Nanobody edits against Pseudomonas acyl carrier protein

Target, acyl carrier protein from Pseudomonas: MLLVGFSVRFETEGKVIELLSDYFSMDYGVIVLGSSLVEDLYVDSIELLEIVMMLNDAFGIVLPEREVANLRVVDDICCLVWAEQSLIDN

Starting nanobody, numbered sequentially along the chain: QVQLQESGGGLVQPGGSLRLSCAASGSISSMHKTGWYRQPPGKQREWVATIYRNGDTNYADSVKGRFAISRDNAKNTVYLQMNDLKPEDTAVYYCNAVWRGQQSWGQGTQVTVSS

Computed backbone of the complex, before any changes:
């Protein structure tokens, strides 16, 4: 229940940060949940599409385009991936 | 820190060509992306072209088909080949690189297209 949800959420966050770190060639611990996509990672529109495709493939999900437009920090990505995973698991 | 040095700017007639160079102090093959921006007289700096680590490129609509970005990893240099130059291409051209979450800018090189 709560412990199971926390464990799966933690695994989701860890995997998102790992995938982003690999994408940007950054060392462990540099990207954090509060990292800004634009101001800290300099993400452009092409990179955002590539990141979305990478996440969709890695998690077996489809992130909604409307929600992708609202992403600002890494934690937003984690929340969206978690929400989409929860929908599929039902 | 990566240092960037532009060269190759100058005065050219409309329809002419120039090749800009951007020499980097570090390995450009390891940079996440590199590219060119320009600042026309009295206007804000605008994006021109980007080359990503995997070699993919992207261009602003205003230069697509006339400009080509490339790199030479052995020389640690990124190039902007500018063909069919027009007066509206007159600007200071800046090199930019993103590496490990850090952004670096060159000092700029002036391109003037005038008869």
């Amino acid at each position: 229940m709560l412990l199971v949800g926390f464990s799966v959420r933690f695994e989701t966050e860890g995997k998102v940060i790992e995938l982003l770190s690999d994408y940007f060639s950054m060392d462990y611990g540099v990207i954090v949940l509060g990292s800004s996509l634009v101001e800290d990672l300099y993400v452009d529109s092409i990179e955002l599409l590539e990141i979305v495709m990478m996440l969709n493939d890695a998690f077996g999900i489809v992130l909604p385009e409307r929600e992708v437009a609202n992403l600002r920090v890494v934690d937003d990505i984690c929340c969206l991936v978690w929400a989409e995973q929860s929908l599929i698991d039902n | 820190q990566v240092q960037l040095q532009e060269s190759g700017g100058g005065l050219v007639q409309p329809g002419g060509s120039l090749r800009l160079s951007c020499a980097a102090s570090g390995s450009i093959s390891s940079m996440h992306k590199t590219g060119w921006y320009r600042q026309p007289p009295g206007k804000q700096r605008e994006w021109v072209a980007t080359i990503y680590r995997n070699g993919d490129t992207n261009y602003a609509d205003s230069v697509k088909g006339r400009f080509a970005i490339s790199r030479d990893n052995a020389k640690n240099t990124v190039y902007l080949q500018m063909n069919d130059l027009k007066p509206e291409d007159t600007a200071v051209y800046y090199c930019n690189a993103v590496w490990r979450g850090q952004q670096s800018w060159g000092q700029g090189t002036q391109v003037t297209v005038s008869s």

All structures here are computed, and every statement about binding is a prediction rather than a measurement.

1. Problem: What does H32Y, in the binder's CDR1, do to the starting design? Solution: The predicted effect is strongly negative. In the parent sequence, H32 rests against target Y23, F24 and E47 and hydrogen-bonds to E47. The mutant cannot be placed reliably on the target. Tyrosine's longer ring may not fit where histidine does while still reaching the glutamate.

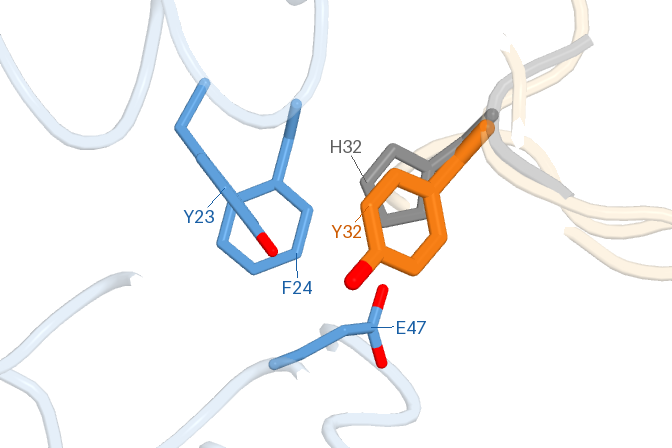
H32Y is laid onto the parent's pose near target Y23, F24 and E47, with the old side chain gray, the new one orange and target residues blue. Each close-up shows one of several predicted models, with close polar atoms joined by dashes; the discussion ignores those that don't recur across predictions.

2. Problem: How does Y52F, in CDR2, compare with the parent sequence? Solution: The modelled interaction gets much weaker. Binder Y52 lies against target D44, I46 and E47 and hydrogen-bonds to D44. Phenylalanine keeps the ring but lacks the hydroxyl, and the mutant has no dependable pose. This suggests that the hydroxyl matters beside these acidic residues.

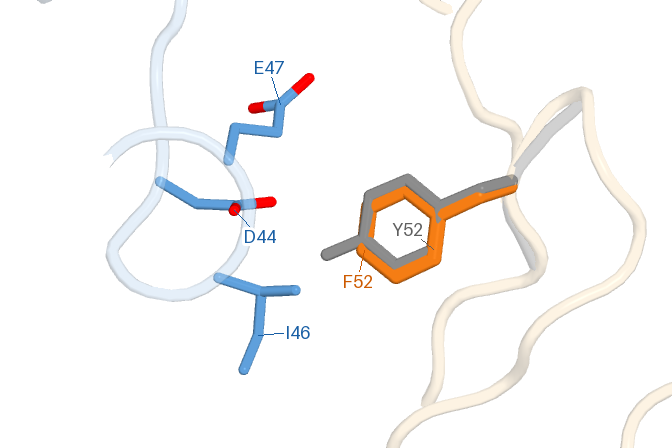
Y52F is overlaid on the parent's pose beside target D44, I46 and E47.

3. Problem: What follows from K33R in CDR1? Solution: It has a large negative predicted effect. Binder K33 forms salt bridges with target D44 and E47, leans on E47 and hydrogen-bonds to the Y42 backbone. Arginine preserves the charge, yet the mutant's placement is uncertain. Its broad, flat tip may not suit a site that accommodates lysine's compact amino group.

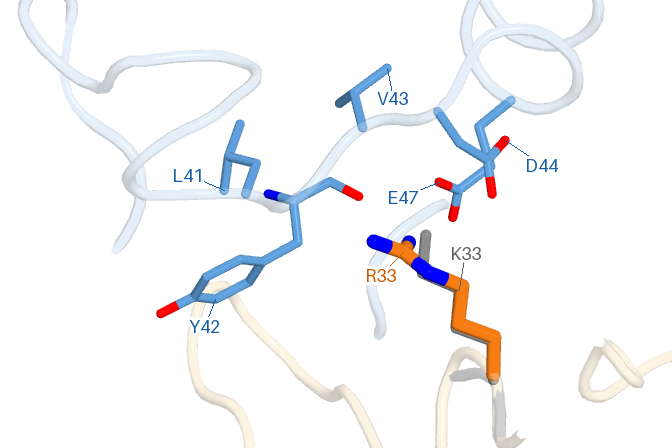
K33R is superimposed on the parent's pose among target L41, Y42, V43, D44 and E47.

4. Problem: What happens with D56E in CDR2? Solution: The modelled interaction stays about the same. Binder D56 sits near target E50, a pairing of like charges, whereas E56 makes no consistent contact with the target. Losing that close approach brings no evident gain, so the repulsion is probably minor. The parent sequence keeps D56.

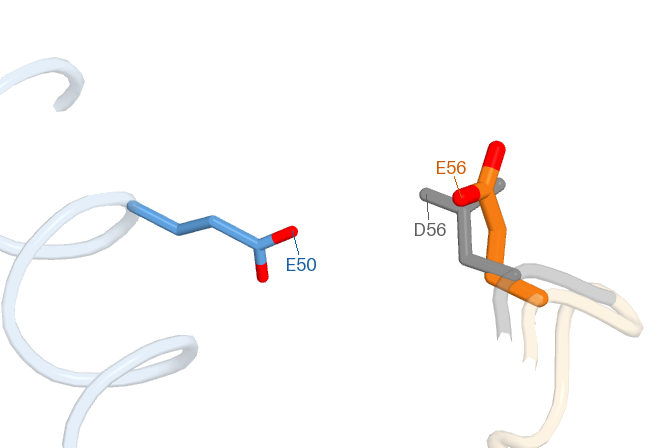
D56E is shown with target E50.

5. Problem: How does G101S, in CDR3, fare? Solution: The predicted effect is negative. Binder G101 only grazes target M26, D40 and Y42, and the serine mutant has no reliable pose. Such faint contacts do not explain the decline. Serine is not carried forward.

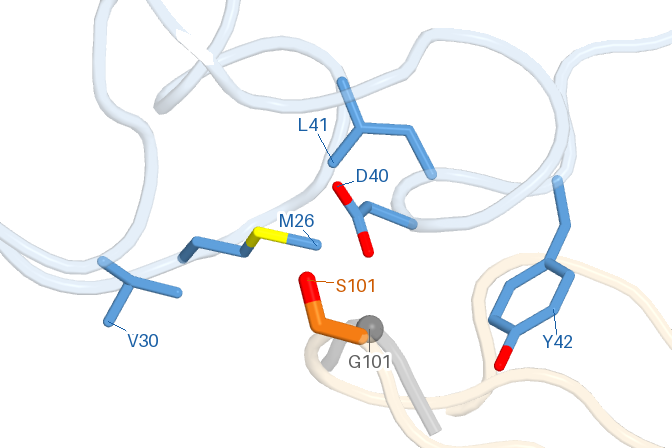
G101S appears with target M26, V30, D40, L41 and Y42.

6. Problem: What is the result of Y52L in the binder? Solution: The modelled interaction becomes far weaker. Leucine is hydrophobic and could in principle meet target I46, but it offers neither tyrosine's flat ring nor its hydrogen bond to D44. The mutant's position is unresolved, which fits the idea that hydrophobic bulk alone is insufficient here.

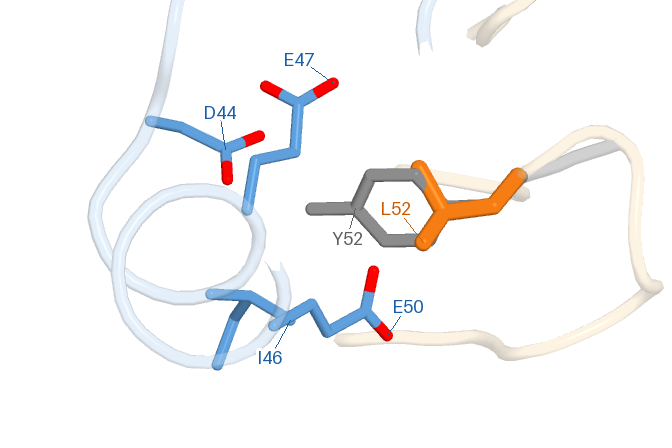
Y52L is laid onto the parent's pose near target D44, I46, E47 and E50.

7. Problem: How does the binder respond to Y52E? Solution: The predicted effect is large and negative. The edit removes the ring that lies against target I46 and would put a carboxylate beside D44 and E47. No trustworthy pose emerges. Charge repulsion probably adds to the loss of tyrosine's contacts, although uncharged replacements also fare badly.

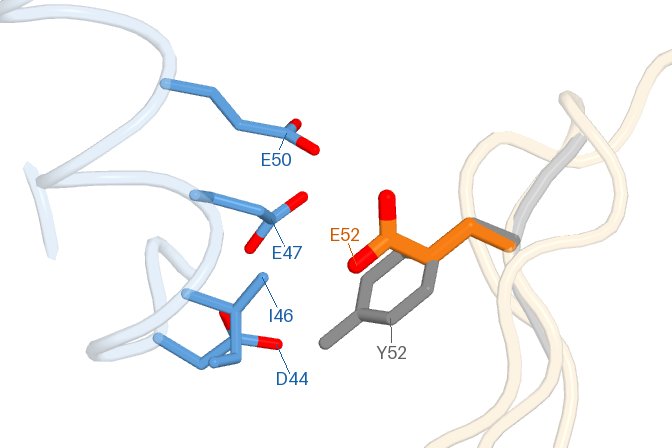
Y52E is overlaid on the parent's pose with target D44, I46, E47 and E50.

8. Problem: What does Y52P do in CDR2? Solution: It makes the modelled interaction much weaker, leaving the pose uncertain. Proline is too short to reproduce tyrosine's contact with target D44, I46 and E47, cannot donate a hydrogen bond, and may distort the backbone. Every replacement so far lacks the hydroxyl-bearing ring, and Y52 stays.

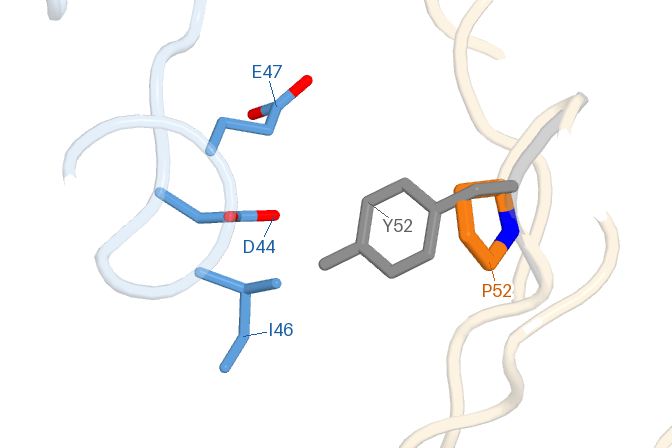
Y52P is superimposed on the parent's pose beside target D44, I46 and E47.

9. Problem: What comes of G101W in CDR3? Solution: The predicted effect is sharply negative. Glycine's light contact with target M26, D40 and Y42 gives way to a mutant that cannot be docked with confidence. Tryptophan's large, rigid rings may be hard to accommodate here, though size alone would not account for the serine result.

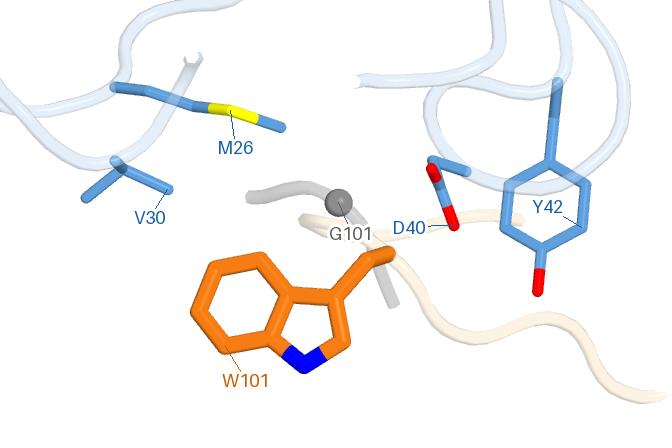
G101W is drawn with target M26, V30, D40 and Y42.

10. Problem: How does H32K, in CDR1, compare with the parent sequence? Solution: The modelled interaction gets far weaker. Lysine could in principle pair with target E47, but it gives up the flat histidine ring that meets Y23 and F24. The mutant has no settled pose, so a positive charge by itself appears insufficient at this position.

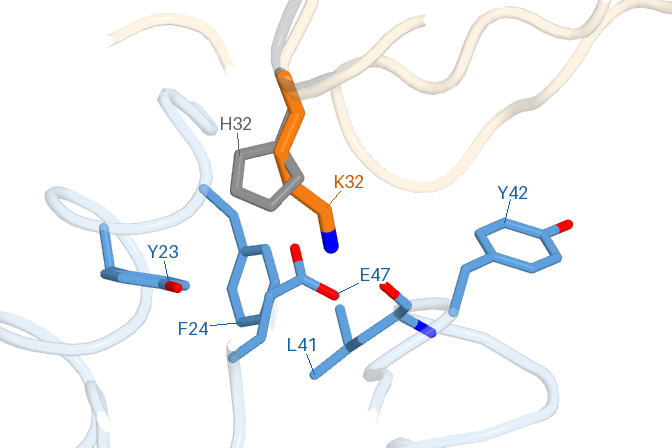
H32K is laid onto the parent's pose among target Y23, F24, L41, Y42 and E47.

11. Problem: What does H32R do in CDR1? Solution: The predicted effect is positive. Binder R32 loses histidine's contact with target Y23 but stays against F24, forms a salt bridge with E47, and adds hydrogen bonds to the backbone of L41 and Y42. Arginine's planar tip combines charge with donors pointing in several directions, which neither lysine nor tyrosine offers in the same form. That probably lets it link the acidic side chain to the nearby backbone. R32 joins the parent sequence.

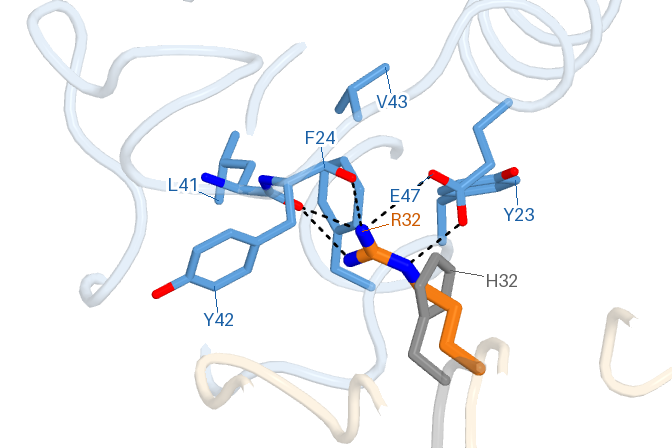
H32R is shown with target Y23, F24, L41, Y42, V43 and E47.

12. Problem: With R32 in place, what does G101S do? Solution: The predicted effect is neutral. Binder G101 brushes target M26 and Y42, while S101 sits against M26, and binder R100 gains contact with M26 too. These additions bring no clear benefit, and glycine stays. The same edit is unfavorable alongside H32, so its effect appears to depend on the rest of the interface.

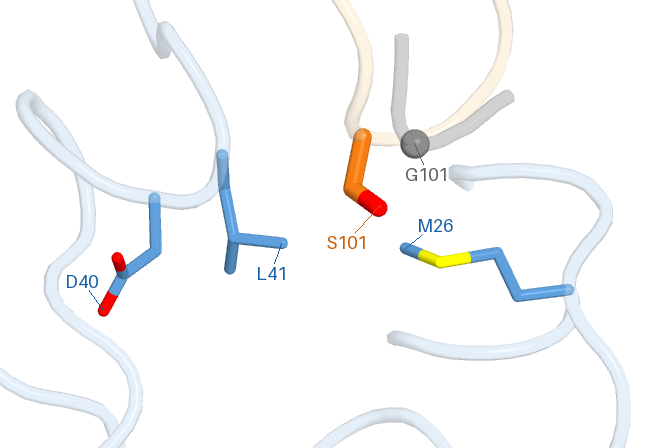
G101S is pictured beside target M26, D40 and L41.

13. Problem: How does the charge reversal R100E, in CDR3, fare? Solution: The modelled interaction is essentially unchanged. In the current parent sequence, R100 hydrogen-bonds to the backbone of target S25, whereas E100 only skims F24, S25 and M26. Neither that bond nor the positive charge seems essential in this setting. R100 is retained.

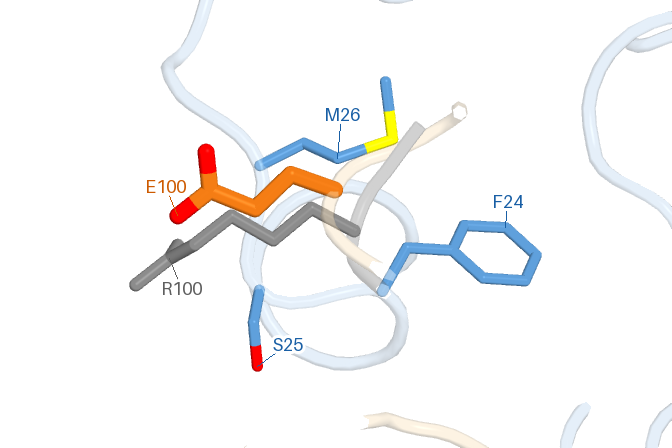
R100E appears with target F24, S25 and M26.

14. Problem: What follows from V98D in CDR3? Solution: The edit has a strongly negative predicted effect. Binder V98 makes a hydrophobic contact with Y42, in a target loop, and the aspartate mutant has no dependable pose. A carboxylate is costly to shield from water against an aromatic ring, and the acidic surroundings probably disfavor it further.

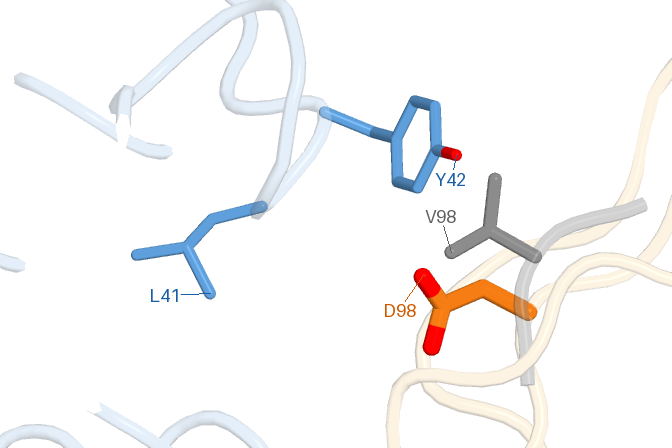
V98D is drawn beside target L41 and Y42.

15. Problem: What happens with K33P in CDR1? Solution: The modelled interaction gets much weaker. Proline cannot supply lysine's salt bridges to target D44 and E47 or its hydrogen bond to the Y42 backbone, and the mutant's placement is unreliable. Losing that network is a likely cause, perhaps compounded by proline's constraint on the binder backbone.

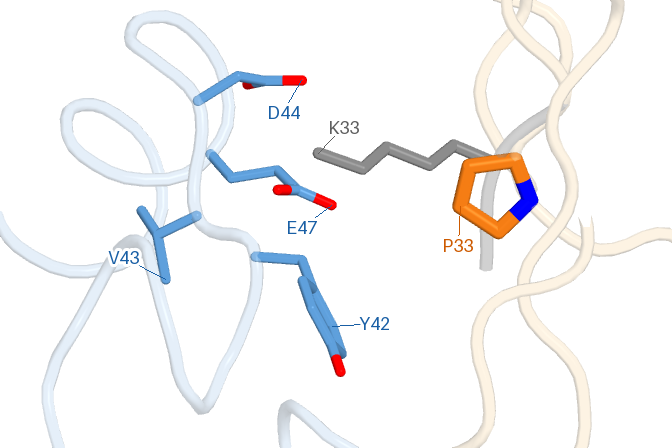
K33P is overlaid on the parent's pose near target Y42, V43, D44 and E47.

16. Problem: What is the result of G101L in CDR3? Solution: The modelled interaction gets stronger. Where glycine only brushes target M26 and Y42, leucine nestles against F24, M26, I31 and L41, and binder R100 also gains contact with M26. Leucine seems to cover a hydrophobic patch that glycine and serine are too small to fill. Tryptophan may be too bulky for it, although that edit is tested only alongside H32. L101 enters the parent sequence.

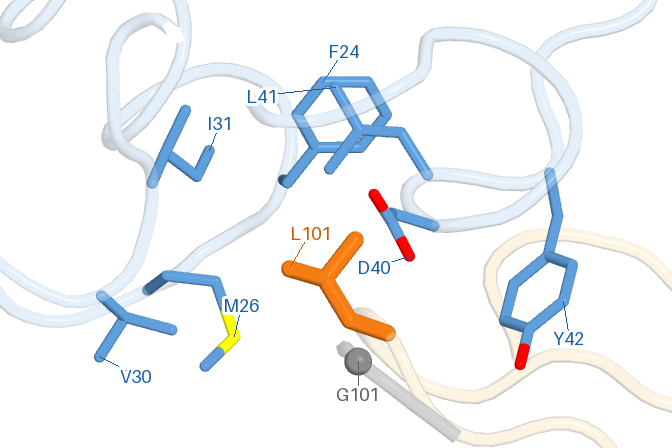
G101L is shown among target F24, M26, V30, I31, D40, L41 and Y42.

17. Problem: How does the binder respond to Q103K in CDR3? Solution: The predicted effect is negative. Glutamine and lysine both lie against target Y42, so the contacts do not explain the difference. Lysine gains no salt bridge, and an unpaired charge may be less comfortable there than a neutral amide. Q103 remains.

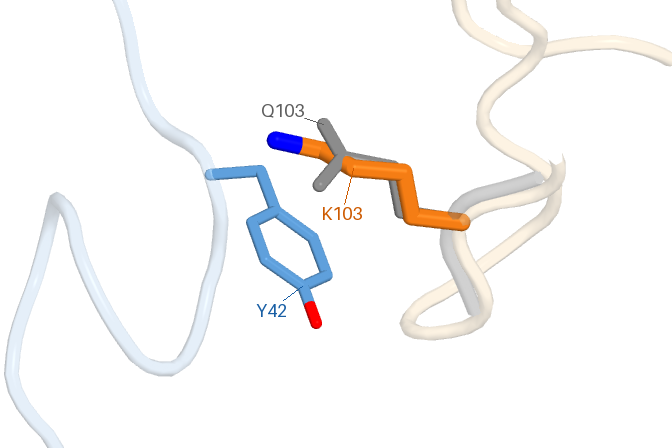
Q103K is pictured with target Y42.

18. Problem: What does L101I do in CDR3? Solution: It has a positive predicted effect. Isoleucine keeps leucine's contacts with target F24, M26 and L41 but no longer reaches I31, so added contact is not the explanation. Branching closer to the backbone may fit the patch better or steady the loop. The parent sequence now carries I101.

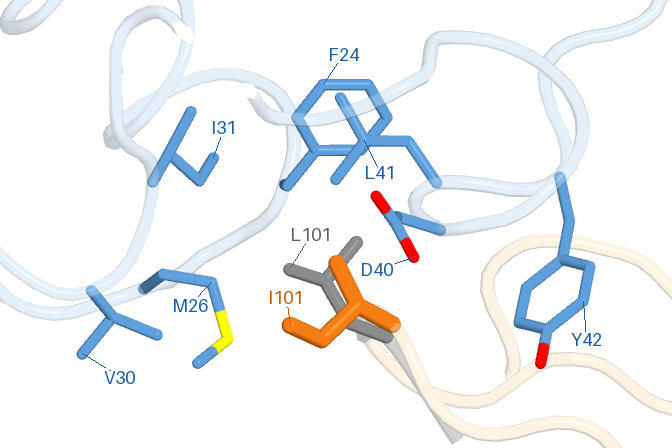
L101I appears among target F24, M26, V30, I31, D40, L41 and Y42.

19. Problem: How does K33V, in CDR1, compare with the parent sequence? Solution: The modelled interaction becomes far weaker, with no reliable pose. Short, uncharged valine cannot replace lysine's bonds to target D44, E47 and the Y42 backbone. Taken with the arginine and proline mutants, this suggests that the site needs both lysine's charge and its shape. K33 stays.

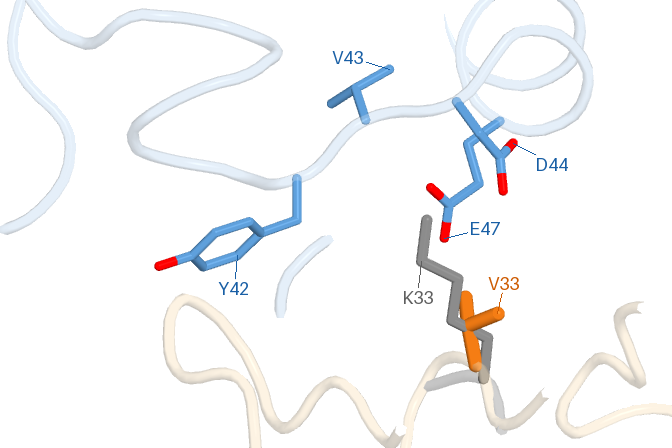
K33V is superimposed on the parent's pose beside target Y42, V43, D44 and E47.

The best design overall is H32R+G101I, which has a confidently modelled interface and a much stronger predicted interaction than the starting nanobody. Its sequence is: QVQLQESGGGLVQPGGSLRLSCAASGSISSMRKTGWYRQPPGKQREWVATIYRNGDTNYADSVKGRFAISRDNAKNTVYLQMNDLKPEDTAVYYCNAVWRIQQSWGQGTQVTVSS

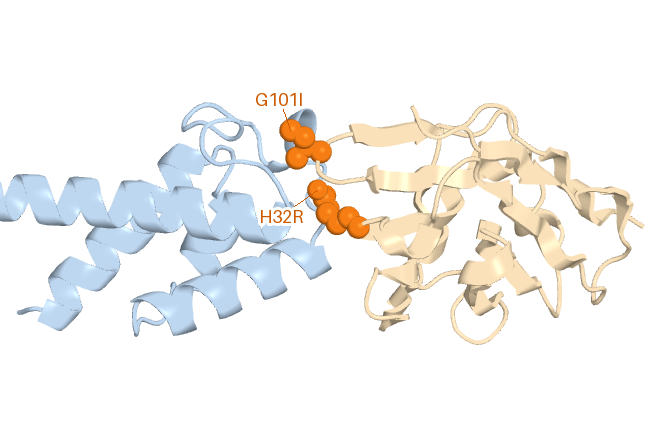
The whole final complex shows the target in pale blue and the binder in pale orange, with side chains that differ from the start as orange spheres.

Against this target, the predictions favor precisely shaped hydrogen-bond donors around target D44 and E47. Binder position 32 does best with arginine, which pairs with E47 and reaches the L41 and Y42 backbone. Position 33 favors lysine, bridging D44 and E47, and position 52 favors tyrosine, bonding to D44 while lying against I46.

On the CDR3 side, the predictions favor a medium-sized, branched hydrophobic residue at binder position 101, with isoleucine ahead of leucine, to cover target F24, M26 and L41. Valine at 98 and neutral glutamine at 103 suit target Y42. Binder positions 56 and 100 look more tolerant, though only glutamate is tried at each.

The predictions argue against treating lysine and arginine as interchangeable, and against tyrosine at 32, giving up the lysine at 33 or the hydroxyl-bearing ring at 52, aspartate at 98, lysine at 103 and probably very bulky rings at 101. Although the target is acidic, positive charge appears to help only where the side chain's shape lets it meet its partners.